# Fucose-specific lectin from *Mycena sanguinolenta*: worked problems in binder design

Structures and binding effects in this document are inferred by computation, not measured.

Target sequence: MAAVLSSTYLGAGAAGIQLDNGDTRIYYQDADGAIYQIGGMGSPVSGTKYSPGLKALLVPADKVRVNTPLAVTAWGGFNEIRLYYIDRNNQIHELCYGFAGNFVPGALDNMNYKAAPNSGLLYAFSTPQGGRVGFQSADAPGVITEAQILQGGSWSTAKLA

Starting binder, the first reference: MKELAKKLLKVLKEAGYSNEELKKFLKKALENYNKNGGKFIEEVKKEFKDFLTALYEAFAALGIGFEEASKNVAKIINEMLKVLEEE

Modelled complex:
């Protein structure tokens, strides 16, 4: 079996969500640096039973920073998914999954928010009413910066801590 | 709602869809969505799948997610159709 992760490389990013019914999505940076989704049904006892149909290449390696953090959030089960990563220019990116059944770029990409070089800080929360994405910004690296959006509005930032 | 519909149509027209294509695809999308309990069933035809992707990309570009229930998606698509008929 071909290696999915580098056997000698540390710090590959991953994020996952599991629903109450055991439905699971895992997002990770692979050995070549690309971001993939895998998924299936899982439980704390038996682990995840992966479905081949849920495996997908999401971001090719040449578009992603080596060792990007990953953050993921979802609502309505997996009807809506938001995945966040950092590109090779330290820009924070958003991928949106919804009714089309595939990931597309989100409005966050147009804001050109920059993470501090090599920062691994990235978290995300969302509801149907809006979303929040936390990161360590290049311009104020001593505090957490949080990008925030209300449904149908524009992204803006605040310093949290 | 009418201003949001106009913005979405602008994004789709910039992606290369004509008014006639938009009327055809939006009507098909609305029917598919309503008949399938607030979900799109993947079509065999590539061009309809490509349209659904472009439609969702337009939503995403404007910071629009889905609340539970088909009413929000169906209402937005119906308003887009109304704007197209007024043109």
């Amino acid at each position: 079996m071909a290696a999915v992760l580098s056997s000698t490389y540390l710090g590959a990013g991953a994020a996952g969500i599991q629903l109450d019914n055991g439905d699971t999505r895992i997002y990770y940076q692979d050995a070549d640096g690309a971001i993939y989704q895998i998924g299936g049904m899982g439980s704390p006892v038996s682990g995840t039973k992966y479905s081949p149909g849920l495996k997908a290449l999401l971001v090719p390696a040449d578009k992603v920073r080596v060792n990007t953090p990953l953050a993921v959030t979802a609502w309505g089960g997996f009807n809506e998914i938001r995945l966040y990563y950092i590109d090779r220019n330290n820009q924070i990116h958003e991928l949106c999954y919804g009714f089309a059944g595939n990931f597309v770029p989100g409005a966050l990409d147009n804001m050109n928010y920059k993470a501090a070089p090599n920062s691994g800080l990235l978290y995300a929360f969302s509801t149907p009413q809006g979303g929040r994405v936390g990161f360590q910004s290049a311009d104020a690296p001593g505090v957490i910066t949080e990008a925030q959006i209300l449904q149908g509005g524009s992204w803006s930032t605040a310093k949290l801590a | 709602m009418k201003e949001l519909a106009k913005k979405l149509l602008k994004v789709l027209k910039e992606a290369g869809y004509s008014n006639e294509e938009l009327k055809k695809f939006l009507k098909k999308a609305l029917e598919n969505y309503n008949k399938n309990g607030g979900k799109f069933i993947e079509e065999v035809k590539k061009e309809f799948k490509d349209f659904l992707t472009a439609l969702y990309e337009a939503f995403a570009a404007l910071g629009i997610g889905f609340e539970e229930a088909s009413k929000n998606v169906a209402k937005i698509i119906n308003e887009m159709l109304k704007v197209l008929e007024e043109e």

## 1. L62E

L62 sits on the binder's helix 3, where it only grazes the target's G152 and G153. The swap puts a negative charge in place of a greasy side chain. If we swap in the L62E variant, does the binder hold onto the target any differently?

Prediction: Yes, it loses hold, by a large margin, and the reference stays. No dependable placement on the target emerges, so there are no new contacts to read. The old contacts were too light to explain so large a loss.

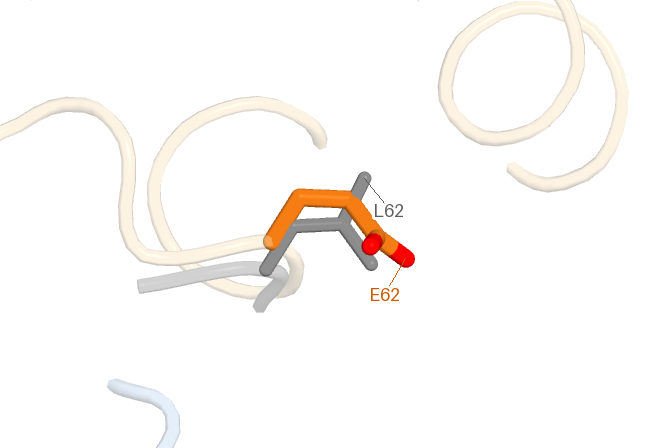
Close-up of L62E laid onto the earlier design's pose, old side chain gray and new one orange; no target residue is near enough to be drawn in blue. Here and below, any dashes link polar atoms that lie close in one sampled model; a bond that most other predictions lack is treated as absent in the text.

## 2. I64E

I64 lies in the loop after helix 3 and lightly touches the target's Q151 and G152. Is the I64E variant a stronger or weaker binder than the reference?

Prediction: Much weaker, so the reference is unchanged. Again the binder has no reliable placement. A likely reason is that glutamate brings a charge to a spot that held a greasy, neutral side chain.

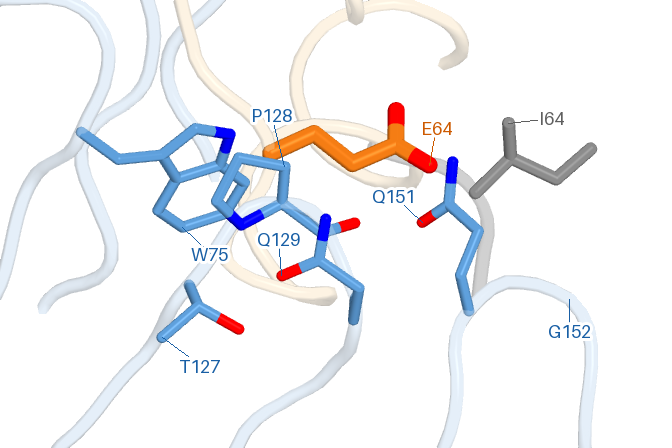
Close-up of I64E laid onto the earlier design's pose, with target residues W75, T127, P128, Q129, Q151 and G152.

## 3. F59H/I64E

F59, on helix 3, rests against the target's F99. Here it becomes histidine, while I64, beside Q151 and G152, becomes glutamate. What does F59H/I64E do to affinity for the target?

Prediction: Lowers it greatly; the reference stands. No trustworthy pose is found. I64E alone is already predicted to be this damaging, so the pair says little about F59H.

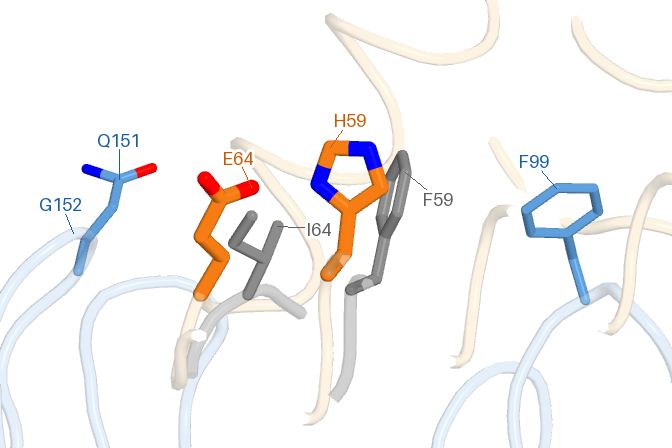
Close-up of I64E and F59H, with target residues F99, Q151 and G152.

## 4. A60F/I64Y/F66H

A60, on helix 3, sits against the target's C96 and pairs backbone to backbone with A107. I64 grazes Q151 and G152, and the loop residue F66 grazes W75, P128 and Q151. Is the A60F/I64Y/F66H variant worse at binding than the reference?

Prediction: Yes, far worse, and it is set aside. The complex has no dependable placement. Phenylalanine is much bulkier than alanine, so crowding at position 60 is one possibility, but three swaps came together and none can be singled out.

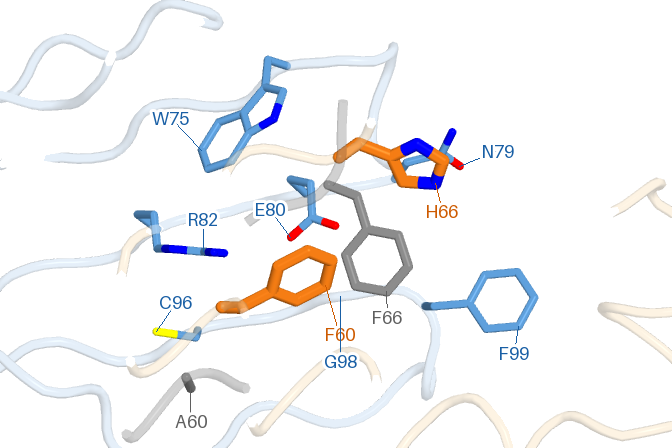
Close-up of F66H and A60F, with target residues W75, N79, E80, R82, C96, G98 and F99.

## 5. G63A/I64S/F66I

All three positions are in the loop after helix 3. G63 pairs backbone to backbone with the target's G152, I64 grazes Q151 and G152, and F66 grazes W75, P128 and Q151. Does G63A/I64S/F66I do anything to binding at all?

Prediction: Not really, it's neutral, and the reference is kept. A63 loses the pairing with G152 and only brushes I149, while S64 settles against G152 and I66 against W75 and R82. Perhaps the gains offset the loss. Serine at 64 is at least tolerated in this company.

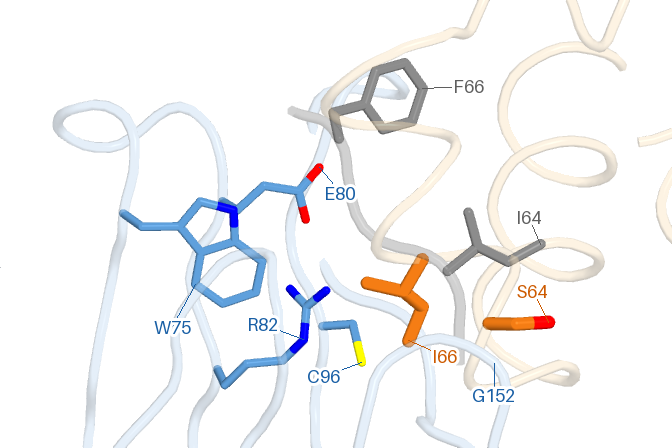
Close-up of F66I and I64S, the old binder laid onto the new pose, with target residues W75, E80, R82, C96 and G152.

## 6. Y56R

Y56, on helix 3, hydrogen-bonds to the target's E80 and R82 and to the backbone of Y97. Its ring lies among E80, C96, Y97, G98, F99, A100 and V104. Is the Y56R variant going to bind the target worse?

Prediction: Yes, far worse, so Y56 stays. No reliable pose remains. Arginine can hydrogen-bond, but it has no aromatic ring and adds a positive charge, which probably suits this mostly greasy surrounding poorly.

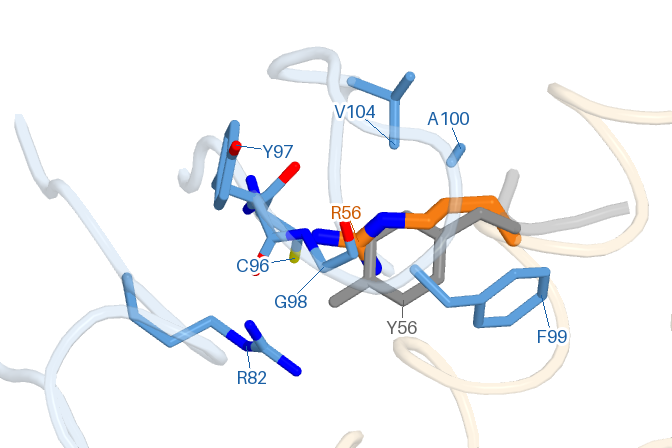
Close-up of Y56R, with target residues R82, C96, Y97, G98, F99, A100 and V104.

## 7. I64V/G65F

I64 lightly touches the target's Q151 and G152. Its loop neighbor G65, with no side chain, grazes W75, E80, R82 and Q151. If we swap in the I64V/G65F variant, does the binder hold onto the target any differently?

Prediction: Yes, it holds on better, and both swaps carry forward. F65 now nestles against W75, P128, G130, G131, I149 and Q151, and its backbone hydrogen-bonds to Q151. V64 still touches only lightly. The new aromatic surface at 65 probably helps, though the two swaps were not separated.

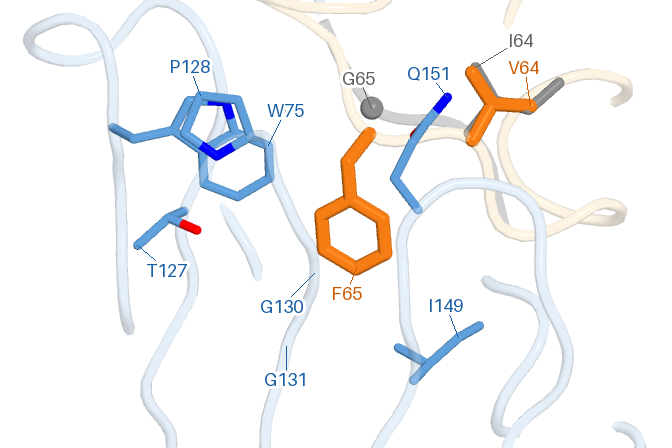
Close-up of G65F and I64V, with target residues W75, T127, P128, G130, G131, I149 and Q151.

## 8. E57S/A61S

Both positions are on helix 3. E57 lies against the target's V104, and A61 grazes A107 and N110. Is the E57S/A61S variant a stronger or weaker binder than the reference?

Prediction: Stronger, and it becomes the new reference. S57 keeps its place against V104, and S61 adds a light touch to P105. Removing a charge from beside greasy V104 may help, but the swaps came as a pair.

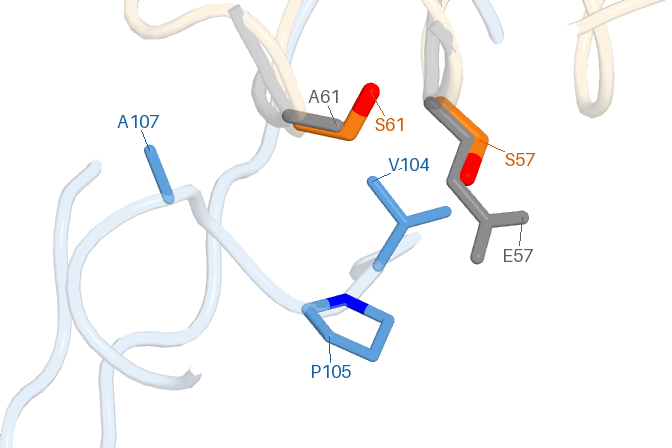
Close-up of E57S and A61S, with target residues V104, P105 and A107.

## 9. Y56K/L62S

Y56 still holds E80, R82 and the Y97 backbone through hydrogen bonds, with its ring among C96 to A100 and V104. L62, further along helix 3, grazes the target's A107 and G153. What does Y56K/L62S do to affinity for the target?

Prediction: Lowers it greatly, so neither swap is kept. The pose is no longer dependable. Lysine, like arginine, lacks the tyrosine's ring and adds positive charge; the share due to L62S is unknown.

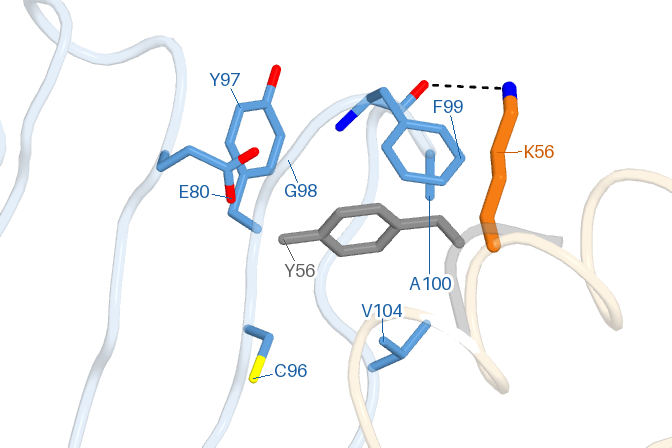
Close-up of Y56K, with target residues E80, C96, Y97, G98, F99, A100 and V104.

## 10. Y56S/F65V

Y56 has the same hydrogen bonds and surroundings as before. F65 lies against the target's W75, P128, G130, I149 and Q151, with a backbone hydrogen bond to Q151. Is the Y56S/F65V variant worse at binding than the reference?

Prediction: Yes, far worse; the reference stays. No trustworthy placement is left. Both swaps exchange an aromatic ring for a much smaller side chain, which likely costs contact area, but their effects cannot be divided.

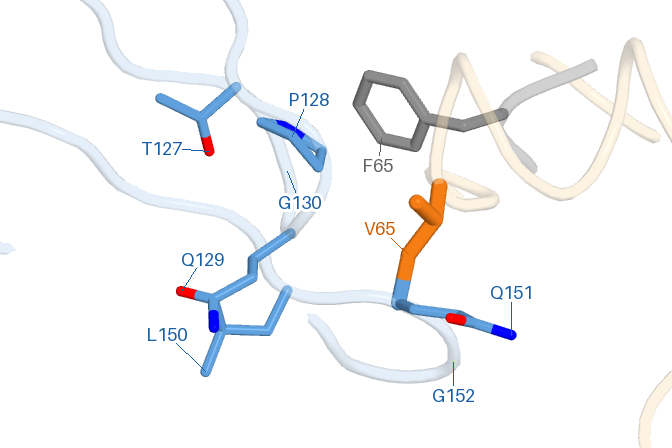
Close-up of F65V, with target residues T127, P128, Q129, G130, L150, Q151 and G152.

## 11. K45D/V73L

K45, in a loop, and V73, on helix 4, both lack a lasting contact with the target. Does K45D/V73L do anything to binding at all?

Prediction: Yes, it strengthens it, and both swaps carry forward. L73 now reaches the target's F99, while D45 still touches nothing. The backbone of V64 also gains a hydrogen bond to R82. Leucine's larger greasy side chain is the likelier contributor, though K45D is not ruled out.

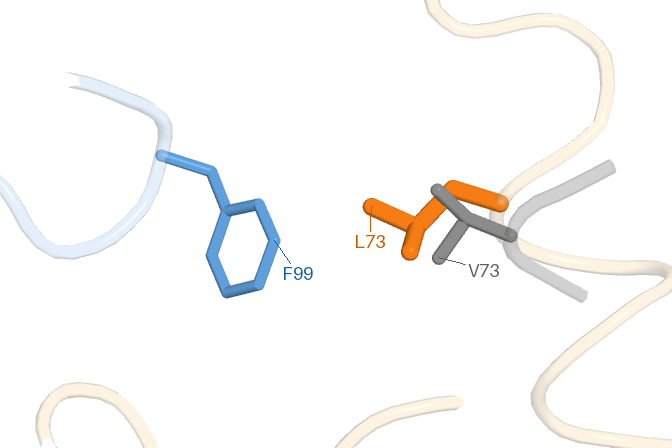
Close-up of V73L, with target residue F99.

## 12. I41V

I41 lies in the loop before helix 3, with no lasting contact to the target. Is the I41V variant going to bind the target worse?

Prediction: No, about equally, so I41 is kept. V41 makes no lasting contact either. Trading one greasy side chain for a slightly smaller one changes little here.

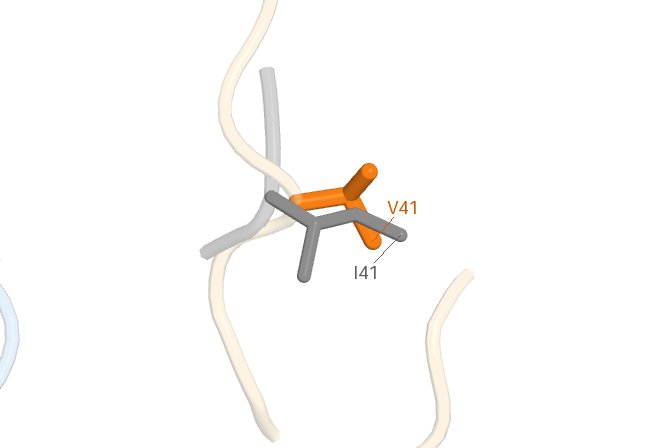
Close-up of I41V; no target residue is near enough to be drawn.

## 13. F40L/S61A/F66Y

F40, in the loop before helix 3, rests against the target's F99. S61 grazes A107. F66 lies against E80 and F99, and its backbone hydrogen-bonds to W75. If we swap in the F40L/S61A/F66Y variant, does the binder hold onto the target any differently?

Prediction: Yes, it loses hold, by a large margin, and the reference stands. L40 and Y66 still meet F99, but Y66 loses E80 and the backbone bond to W75. Elsewhere, V64 loses its bond to R82 and L73 its contact with F99. The loosened loop may explain the drop, but no single swap can be blamed.

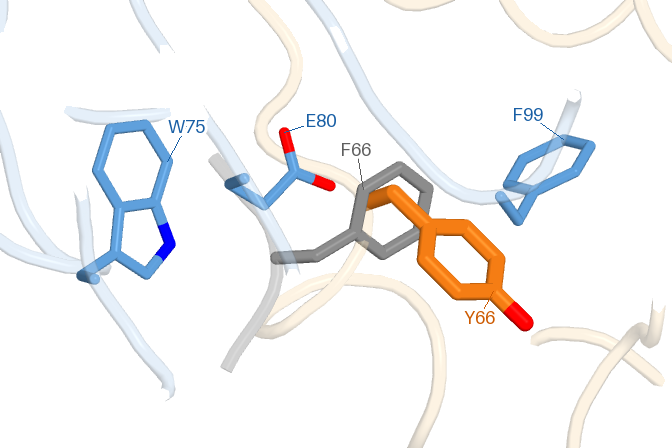
Close-up of F66Y, with target residues W75, E80 and F99.

## 14. F66L

F66 touches the target's E80 and F99, with its backbone bonded to W75. This time it changes alone, to leucine. Is the F66L variant a stronger or weaker binder than the reference?

Prediction: Stronger, and it is the new reference. L66 keeps the backbone bond and F99 but gives up E80, while F65 gains S126. Leucine stays greasy with less bulk, which may suit the loop; the contacts alone do not settle it.

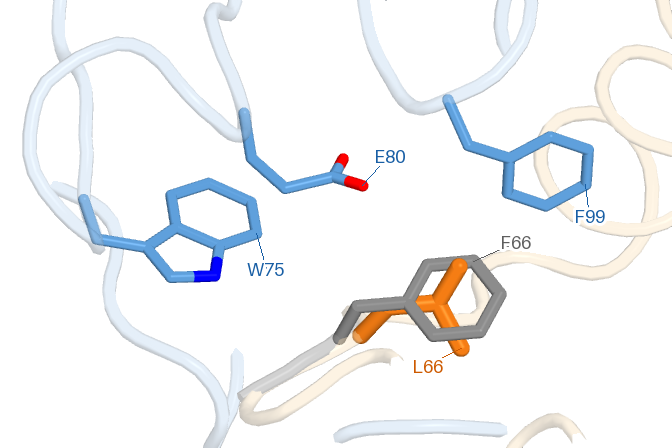
Close-up of F66L, with target residues W75, E80 and F99.

## 15. F65W

F65 lies against the target's W75, S126, P128, G130, G131, I149 and Q151, and its backbone bonds to Q151. What does F65W do to affinity for the target?

Prediction: Lowers it, so F65 remains. W65 keeps most of these contacts and adds W155, but loses P128. The nearby G63 pairing with G152 and the V64 bond to R82 also disappear. Tryptophan's extra bulk probably disturbs the loop around it.

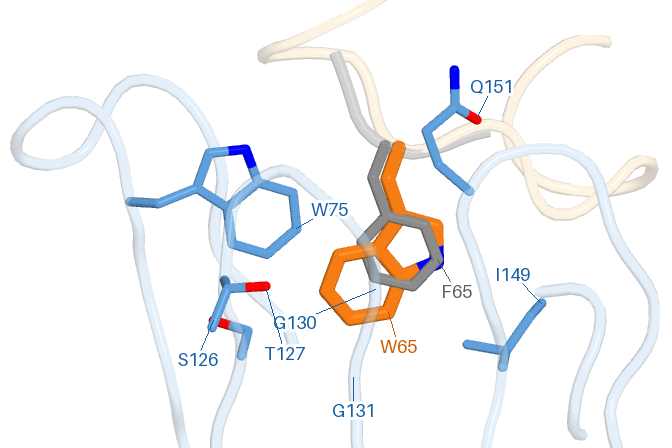
Close-up of F65W, with target residues W75, S126, T127, G130, G131, I149 and Q151.

## 16. G38L/L52A/L62E

G38, in a loop, has no lasting contact with the target. On helix 3, L52 grazes F99 and A100, and L62 grazes G152 and G153. Is the G38L/L52A/L62E variant worse at binding than the reference?

Prediction: No, it's better, and all three swaps carry forward. L38 now meets N79, while A52 and E62 touch lightly as before. I41 and Y56 gain A100 and L66 gains E80, against the loss of the T53 bond to N102 and of F65's contact with S126. The extra greasy contact from L38 may help. L62E, so harmful alone in the starting design, is tolerated here; why is unclear.

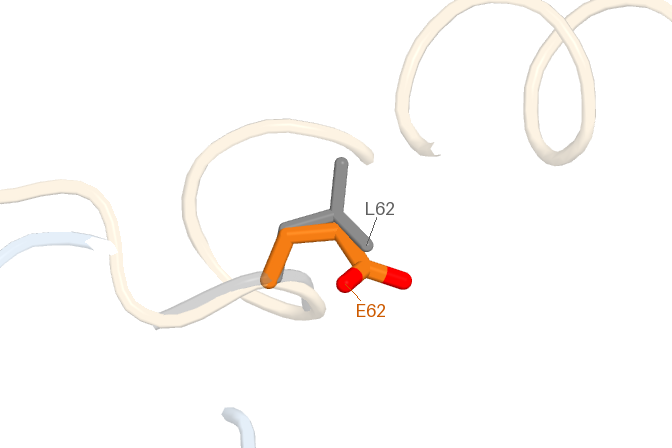
Close-up of L62E; no target residue is near enough to be drawn.

## 17. L55F/F65H

L55, on helix 3, rests against the target's F99. F65 sits among W75, P128, G130, G131, I149 and Q151, with its backbone bond to Q151. Does L55F/F65H do anything to binding at all?

Prediction: Yes, it weakens it greatly, so the reference stays. No dependable pose survives. Histidine is smaller and more polar than phenylalanine, a plausible cost at 65, but L55F could also contribute.

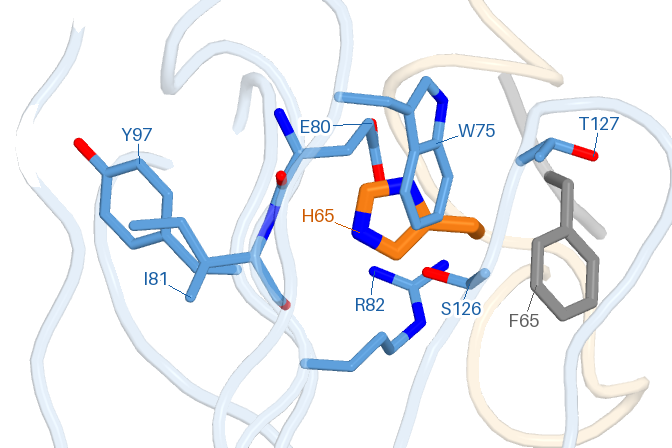
Close-up of F65H laid onto the earlier design's pose, with target residues W75, E80, I81, R82, Y97, S126 and T127.

## The final reference

The best design is the variant from problem 16, predicted to bind far more strongly than the start. It carries G38L, K45D, L52A, E57S, A61S, L62E, I64V, G65F, F66L and V73L.

Final binder: MKELAKKLLKVLKEAGYSNEELKKFLKKALENYNKNGLKFIEEVDKEFKDFATALYSAFASEGVFLEEASKNLAKIINEMLKVLEEE

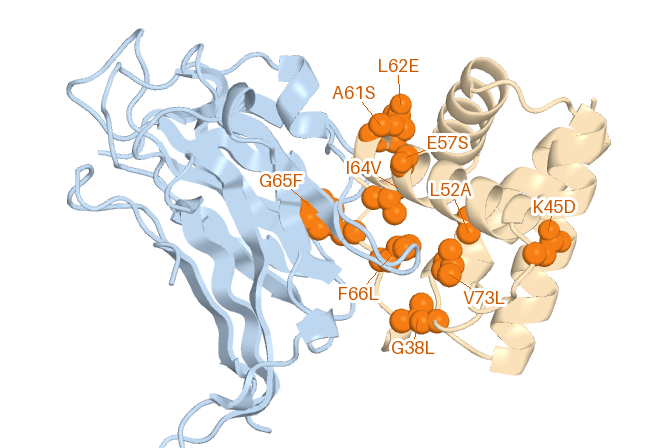
The whole final complex, target pale blue and binder pale orange, with side chains that differ from the start as orange spheres.

## What this target wants from a binder

The predictions favor a tyrosine at 56, combining a ring among C96 to A100 and V104 with hydrogen bonds to E80, R82 and the Y97 backbone. Arginine alone fails there, and lysine and serine fail in company.

They also favor greasy side chains around the target's F99, supplied by F40, L55, F59, L66 and L73. At 66, leucine improves on phenylalanine when tested alone.

Position 65 wants phenylalanine, facing W75, P128, the G130 and G131 pair, I149 and Q151. Tryptophan is worse; valine and histidine appear only in failing combinations. At 64, valine works and serine is tolerated, each alongside other swaps, while glutamate should be avoided.

Position 57 accepts serine beside V104, and leucine at 38 can reach N79, though neither was isolated. Position 62 depends on context: glutamate fails in the starting design yet sits within the best one. A swap is best judged again when its surroundings change.